Side-chain preferences of a minibinder against a Knr4/Smi1-like protein

The target, a bacterial Knr4/Smi1-like domain-containing protein, had the sequence: MKIEHLEERVNDYRNSIKTVVDKRMLWKNKTKDILLKTLQGIVQQYDIGWKVQELSWIHNNEAINITFDSFPQELIDCTNLIPAYQFLPGGALIFSQSYNGDIYVFMLFPEIENKPQENSMIELGVYAPESITQKFIIEKVDEFLKEIIKWEVPSLKNKVGY

The starting design, a 79-residue minibinder, had the sequence: SRIEKLEREMLELAEEYSKKPFTELNQMAFFTKAYFLAEKYLEKEDLEKVEDIITKIAEKYPQFKEIFERLKKAIRNIN

Here is the predicted structure of the unmutated complex.
């Protein structure tokens, strides 16, 4: 008796591995550079205390981030607070490789010393590397800034159905 | 001191994340925050002191040992 359905499953498995490899190669050969170039262009055009960050972490997965160094200087000056807030993580938008070659897109809110947040992170989605275009990146930065603004000025509500 | 502040802040971060599910997303978030802390202190302290603190904390949180080893490698590339 032939085992033709098992052969089909084995070929499906081989193809799934190729898909993951192709996604990881696409990151290395193209997507990472699009991220770096687009985010660096944004940071250069809008000088608001953010920078591009490149990280390599577990399993040689890489991430390209746009991060704020600390609280905005205007807030620090206005409150006369001790500069300890300068050492807390600022808000960040992260584009990170995952094990399967897809890209996690998420953000971290700024942290305030001794002020735990209900949600310190928002998942913006999981995307194939080919989806990460210049337009896509700009849209995610826009989403990131909207969330930071809501975090800073919670009384400013988005009007639904207006 | 600065090095005592780094140790305290990194310990607080590790304790916070030890209470979270050990998902890929939480590990990346933890790594990103830990890198930010280490980067800030590296300006004022030599690399060996920062690496020694990271090693000390990794002994207390064995579940993060691989993350902390990768963190030490990452900070060696800071200019």
């Amino acid at each position: 008796m032939k085992i033709e359905h098992l052969e089909e499953r084995v070929n499906d498995y081989r193809n799934s591995i190729k898909t993951v490899v192709d996604k990881r190669m696409l990151w290395k050969n193209k997507t990472k550079d699009i991220l770096l170039k687009t985010l660096q262009g944004i940071v250069q055009q809008y000088d608001i205390g953010w920078k591009v960050q490149e990280l390599s972490w577990i399993h040689n997965n890489e991430a390209i981030n746009i991060t704020f160094d600390s609280f905005p200087q205007e807030l620090i000056d206005c409150t006369n607070l001790i500069p300890a807030y300068q050492f807390l993580p600022g808000g960040a938008l992260i584009f990170s490789q995952s094990y399967n070659g897809d890209i996690y897109v998420f953000m971290l809110f700024p942290e305030i010393e001794n002020k735990p947040q209900e949600n310190s992170m928002i998942e913006l989605g999981v995307y194939a590397p080919e989806s990460i275009t210049q337009k896509f990146i700009i849209e995610k930065v826009d989403e990131f800034l909207k969330e930071i603004i809501k975090w800073e000025v919670p009384s400013l509500k988005n009007k639904v159905g207006y | 001191s600065r090095i005592e502040k780094l140790e305290r802040e990194m310990l607080e971060l590790a304790e916070e994340y030890s209470k979270k599910p050990f998902t890929e997303l939480n590990q990346m978030a933890f790594f990103t925050k830990a890198y930010f802390l280490a980067e800030k202190y590296l300006e004022k302290e030599d690399l060996e002191k920062v690496e020694d603190i990271i090693t000390k904390i990794a002994e207390k949180y064995p579940q993060f040992k691989e993350i902390f080893e990768r963190l030490k490698k990452a900070i060696r590339n800071i200019n």

The site lay across the target's strands, including L55, W57, I58, F106 and L108, and extended to loop residues such as F87, P89 and Y99. The binder met it mainly through helix 2, with some help from helix 4. All structures and binding outcomes described here came from computational prediction, not measurement. Each round added mutations to the template, the best design up to that point.

M28A+R70Q yielded predicted binding equivalent to that of the starting design, which remained the template. In helix 2, alanine still reached the target's W57 and F106, and the binder's A29 came against F106. In helix 4, glutamine lost the arginine's hydrogen bond to the target's S56 but lay against W57 and I58. Neither long side chain appeared essential.

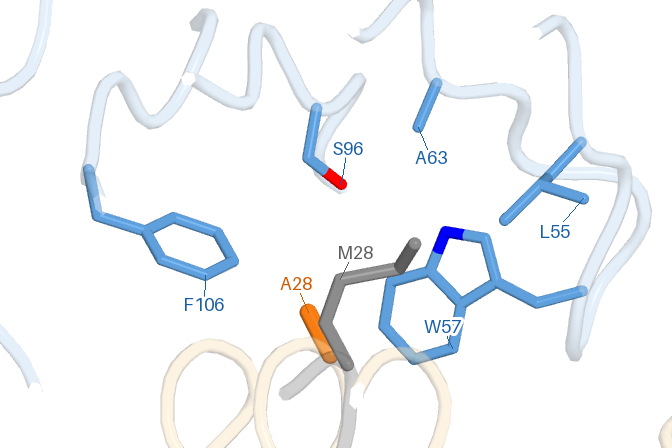
M28A near the target's W57 and F106, with the old side chain in gray, the new one in orange and target residues in blue. Dashes in these pictures mark polar contacts in a single prediction; some don't hold up in repeat predictions, and the text doesn't count them.

Given E9R, the binder was expected to bind better, and this became the template. The glutamate in helix 1 had made no lasting contact, whereas arginine formed salt bridges with the target's E111 and E113. Placing a positive charge beside this acidic loop probably explained the gain.

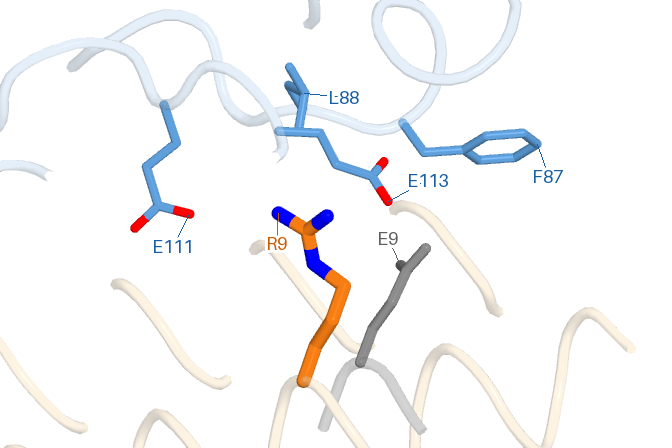
E9R with the target's F87, L88, E111 and E113.

For E24N+L25H, the predicted verdict was a large loss. At the start of helix 2, E24 had rested on the target's S98, Y99 and Y104 and hydrogen-bonded to the Y99 backbone; asparagine only grazed W57 and S98. Histidine exchanged the leucine's packing on the target's F106 and M121 for hydrogen bonds to Y104 and E123. Either the lost backbone bond or the lost nonpolar cover could have been responsible.

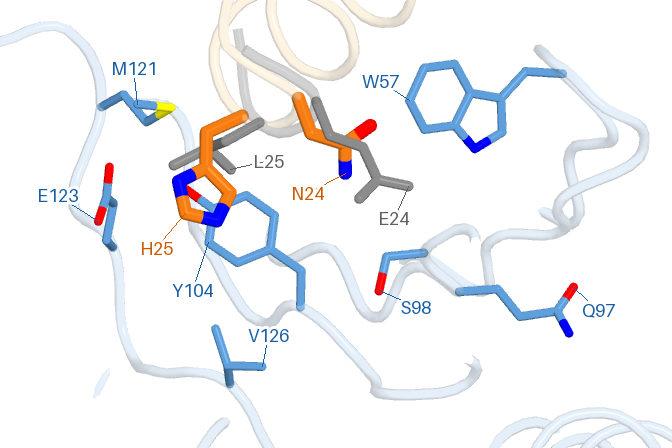
E24N+L25H with the target's W57, S98, Y104, M121 and E123.

Once R2D+F36M was made, the modelled interaction was about the same, and the template was kept. Aspartate gave up the contact of R2, in helix 1, with the target's F87. In helix 2, methionine preserved the phenylalanine's contacts with the target's T67, P89 and A92 and added G90, suggesting that this patch did not require a ring.

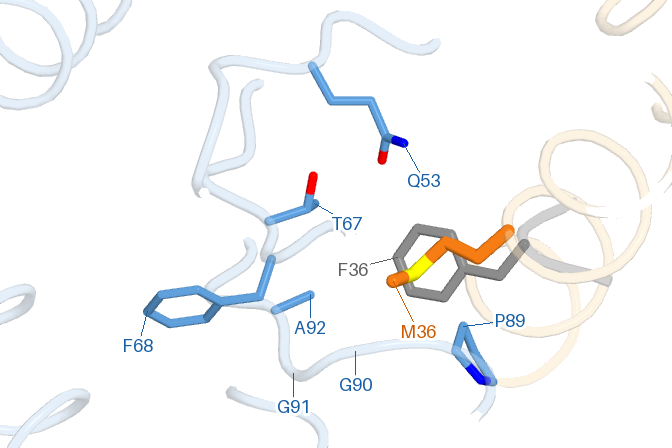
F36M with the target's T67, P89, G90 and A92.

R2M+M28H produced a far looser predicted binder. M2 still touched the target's F87. M28 had lain among the target's W57, S96, S98, Y104 and F106; histidine hydrogen-bonded to W57 and S96 but left S98 and Y104, and the binder's R70 lost its bonds to S56. A rigid, polar ring may have fitted this largely aromatic surface poorly, although it was not tested alone.

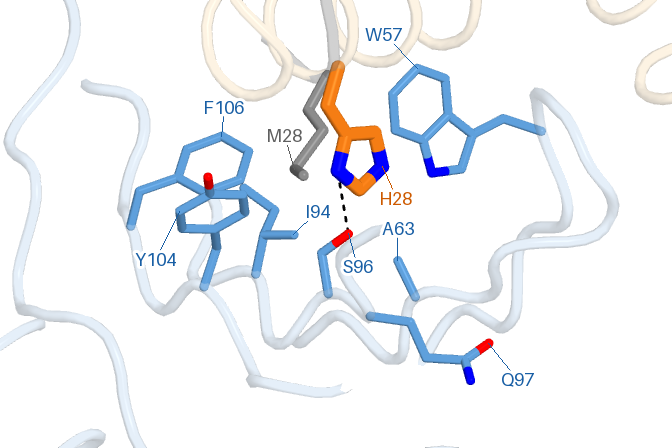
M28H with the target's W57, S96, Y104 and F106.

With A29V+F36M, the design was predicted to bind better, and it replaced the template. A29, in helix 2, had only brushed the target's F106, L108 and M121, whereas valine settled against F106 and M121. M36 kept the phenylalanine's three partners. Since F36M had been neutral alongside R2D, better nonpolar filling by valine was the likelier cause, though this was not isolated.

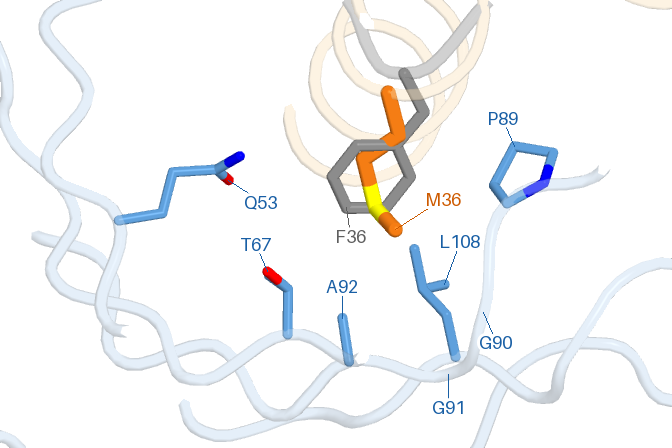
F36M with the target's T67, P89, A92 and L108.

The prediction for R9V+F31P was a large loss. Valine removed the salt bridge to the target's E113 and scarcely reached L88. F31 had covered the target's L55 and W57, but proline retained only W57, and the binder's M28, T32 and I67 each lost a contact. Proline lacks a backbone amide hydrogen and may have distorted helix 2, compounding the loss of charge.

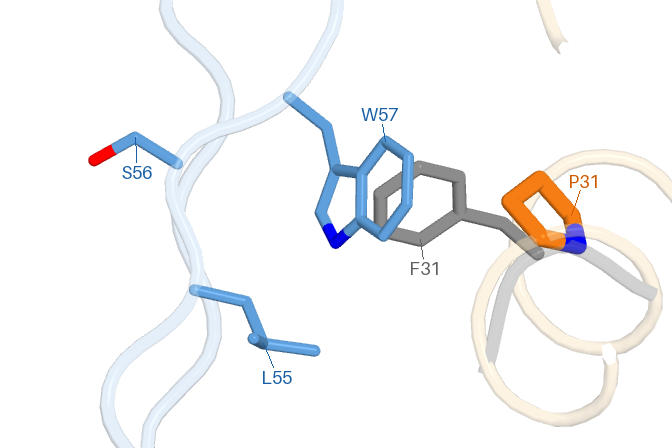
F31P with the target's L55, S56 and W57.

After V29I+F31R, the computed interaction was weakened. Isoleucine kept the valine's contacts with the target's F106 and M121. Arginine stayed on W57 and hydrogen-bonded to S96 but abandoned L55, while the binder's M28 lost W57 and its I67 lost I58. A charged side chain was plausibly a poor cover for this hydrophobic patch, though the extra bulk at 29 may have contributed.

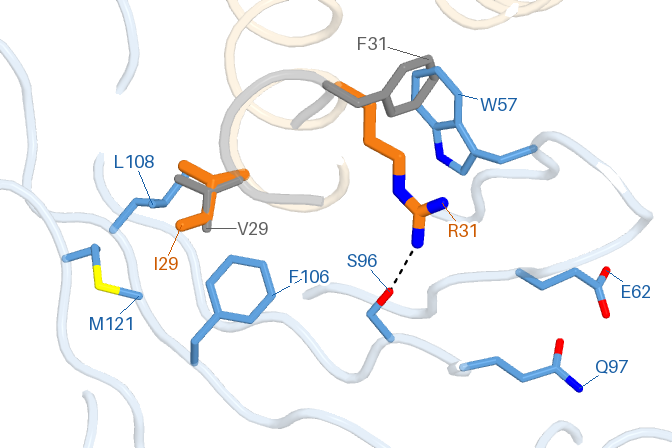
V29I+F31R with the target's W57, S96, F106 and M121.

M28F+V29L gave a much looser binder in the prediction. Phenylalanine reached the target's A63 and I94 at the expense of S98 and Y104, and leucine retained F106 and M121. Farther along the helix, the binder's T32 lost the target's L108, and its K40 lost P89. Two enlarged neighbours may have crowded the helix out of position.

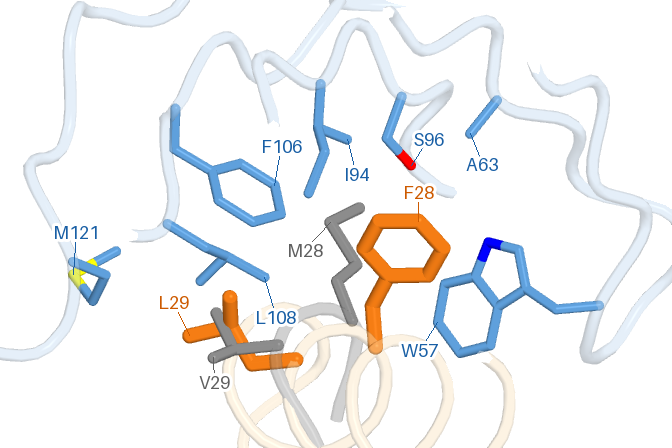
M28F+V29L with the target's W57, A63, I94, F106 and M121.

Carrying K5R+M36L, the binder was expected to bind better, and both mutations entered the template. In helix 1, arginine only skimmed the target's A84 and E113, as lysine had. Leucine kept the target's P89 but gave up T67 and A92. The contacts did not explain the improvement, and neither mutation could be credited alone.

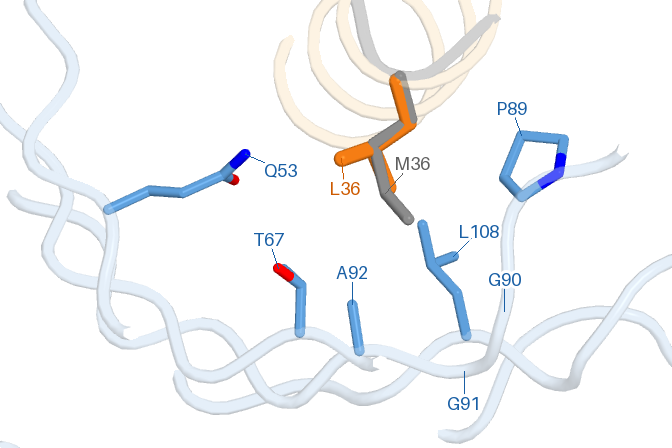
M36L with the target's T67, P89 and A92.

E24V registered as a predicted loss. Valine still touched the target's Y99 but lost S98 and the hydrogen bond to the Y99 backbone, and the binder's R9 lost its salt bridge to E111. Together with the earlier asparagine variant, this suggested a need for the reach and hydrogen-bond acceptor of glutamate.

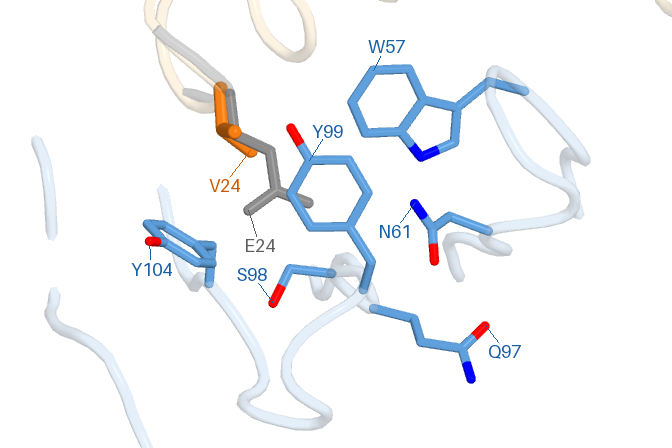
E24V with the target's S98, Y99 and Y104.

Introducing Y35Q+R70W undermined the modelled interaction. In helix 2, glutamine still met the target's L55, though without the tyrosine's broad ring, and the binder's E39 lost its salt bridge to K51. Tryptophan lay against the target's W57, I58 and N60 but lacked the arginine's hydrogen bonds to S56 and the W57 backbone. Since R70Q had been tolerated, the lost ring at 35 or the added bulk at 70 seemed likelier causes.

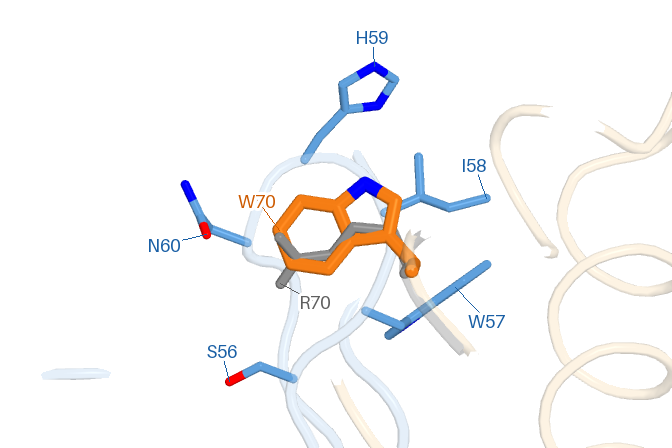
R70W with the target's S56, W57, I58 and N60.

L36S yielded a looser predicted binder. Serine still contacted the target's P89, but the binder's E39 lost its hydrogen bond to Q53. Phenylalanine, methionine and leucine had all served here, so a small polar residue probably buried too little of the proline's surface.

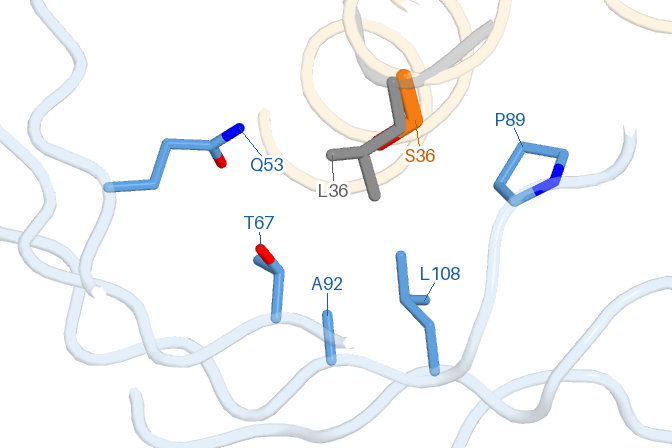
L36S with the target's T67, P89 and A92.

Given K44L+R70A, the design was expected to bind no differently, and the template stood. In helix 2, leucine rested on the target's F87 as lysine had. Alanine remained against W57 and I58 without either of the arginine's hydrogen bonds, suggesting that those bonds added little.

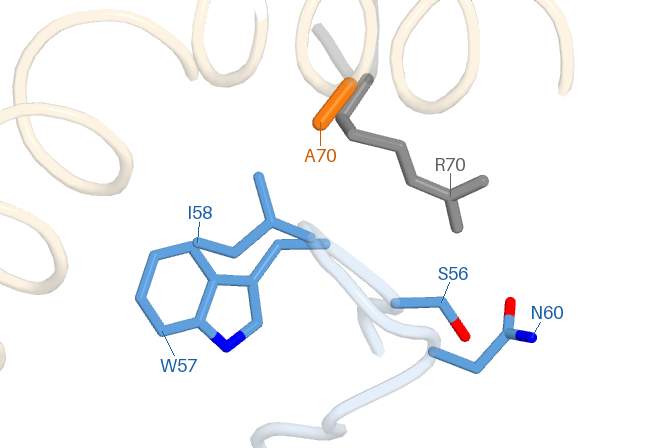
R70A with the target's S56, W57 and I58.

For Y35D, the computed verdict was a loss. Aspartate still touched the target's L55 and even gained a hydrogen bond to Q53. As with glutamine, a smaller polar side chain probably shielded the leucine less well than the tyrosine ring did.

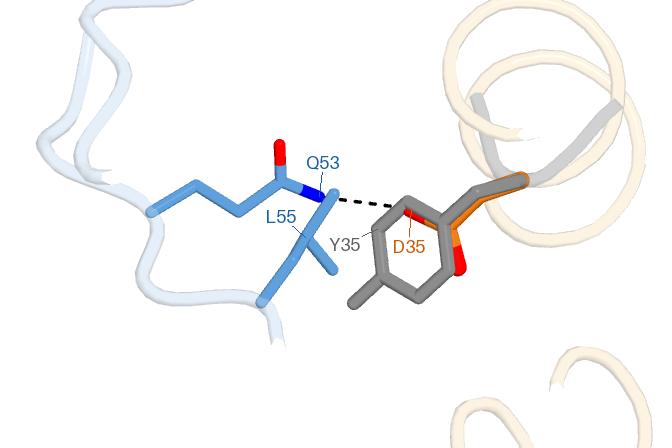
Y35D with the target's Q53 and L55.

With R70G in place, the predicted interaction was essentially preserved, and the template was unchanged. Glycine lost both hydrogen bonds and the contact with the target's I58, retaining only a faint touch on W57. This single mutation indicated that the arginine side chain was dispensable.

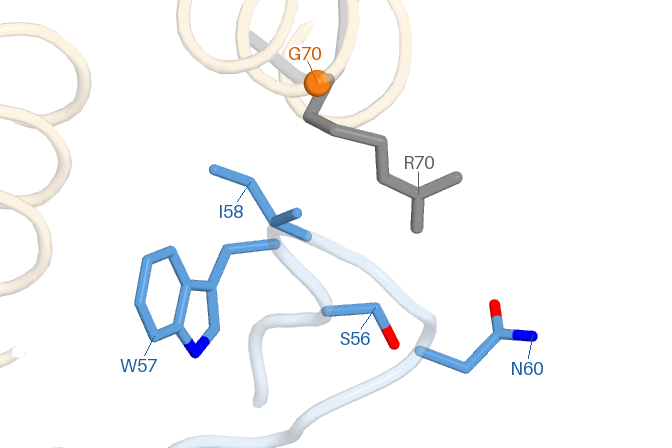
R70G with the target's S56, W57, I58 and N60.

The best design overall came from the K5R+M36L round and differed from the start by K5R+E9R+A29V+F36L. It was predicted to bind far better than the starting design, with a confidently modelled interface. Its sequence was: SRIERLERRMLELAEEYSKKPFTELNQMVFFTKAYLLAEKYLEKEDLEKVEDIITKIAEKYPQFKEIFERLKKAIRNIN

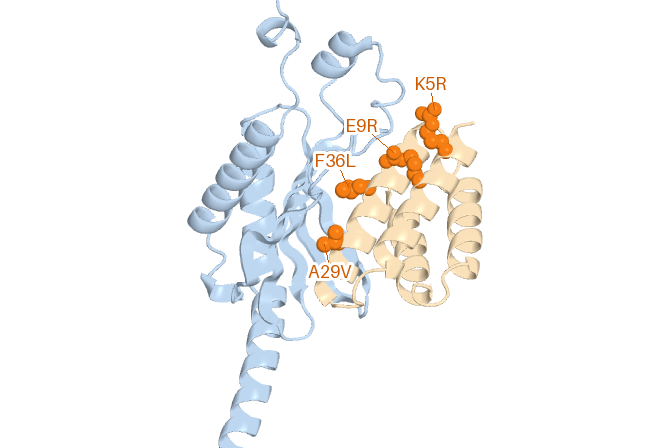
The final complex, with the target in pale blue, the binder in pale orange and side chains that differ from the start as orange spheres.

The predictions favored a binder whose helix 2 laid moderately sized hydrophobic side chains across the target's strands. Although mostly inferred from paired mutations, the preferred arrangement was methionine at 28 against W57 and F106, with alanine tolerated, valine at 29 on F106 and M121, and leucine at 25. Aromatic residues suited 31, over L55 and W57, and 35, over L55, while 36 needed a substantial nonpolar side chain such as leucine against P89. Around this core, the predictions favored glutamate at 24, bonded to the Y99 backbone, and arginine at 9, facing E111 and E113. Positions 2, 44 and 70 accepted substitutions, although tryptophan at 70 remained suspect. The changes to avoid were rings at 28, enlargement of 28 and 29 together, proline at 31, shorter side chains at 24, and polar replacements at 25, 31, 35 or 36, even where they made new hydrogen bonds.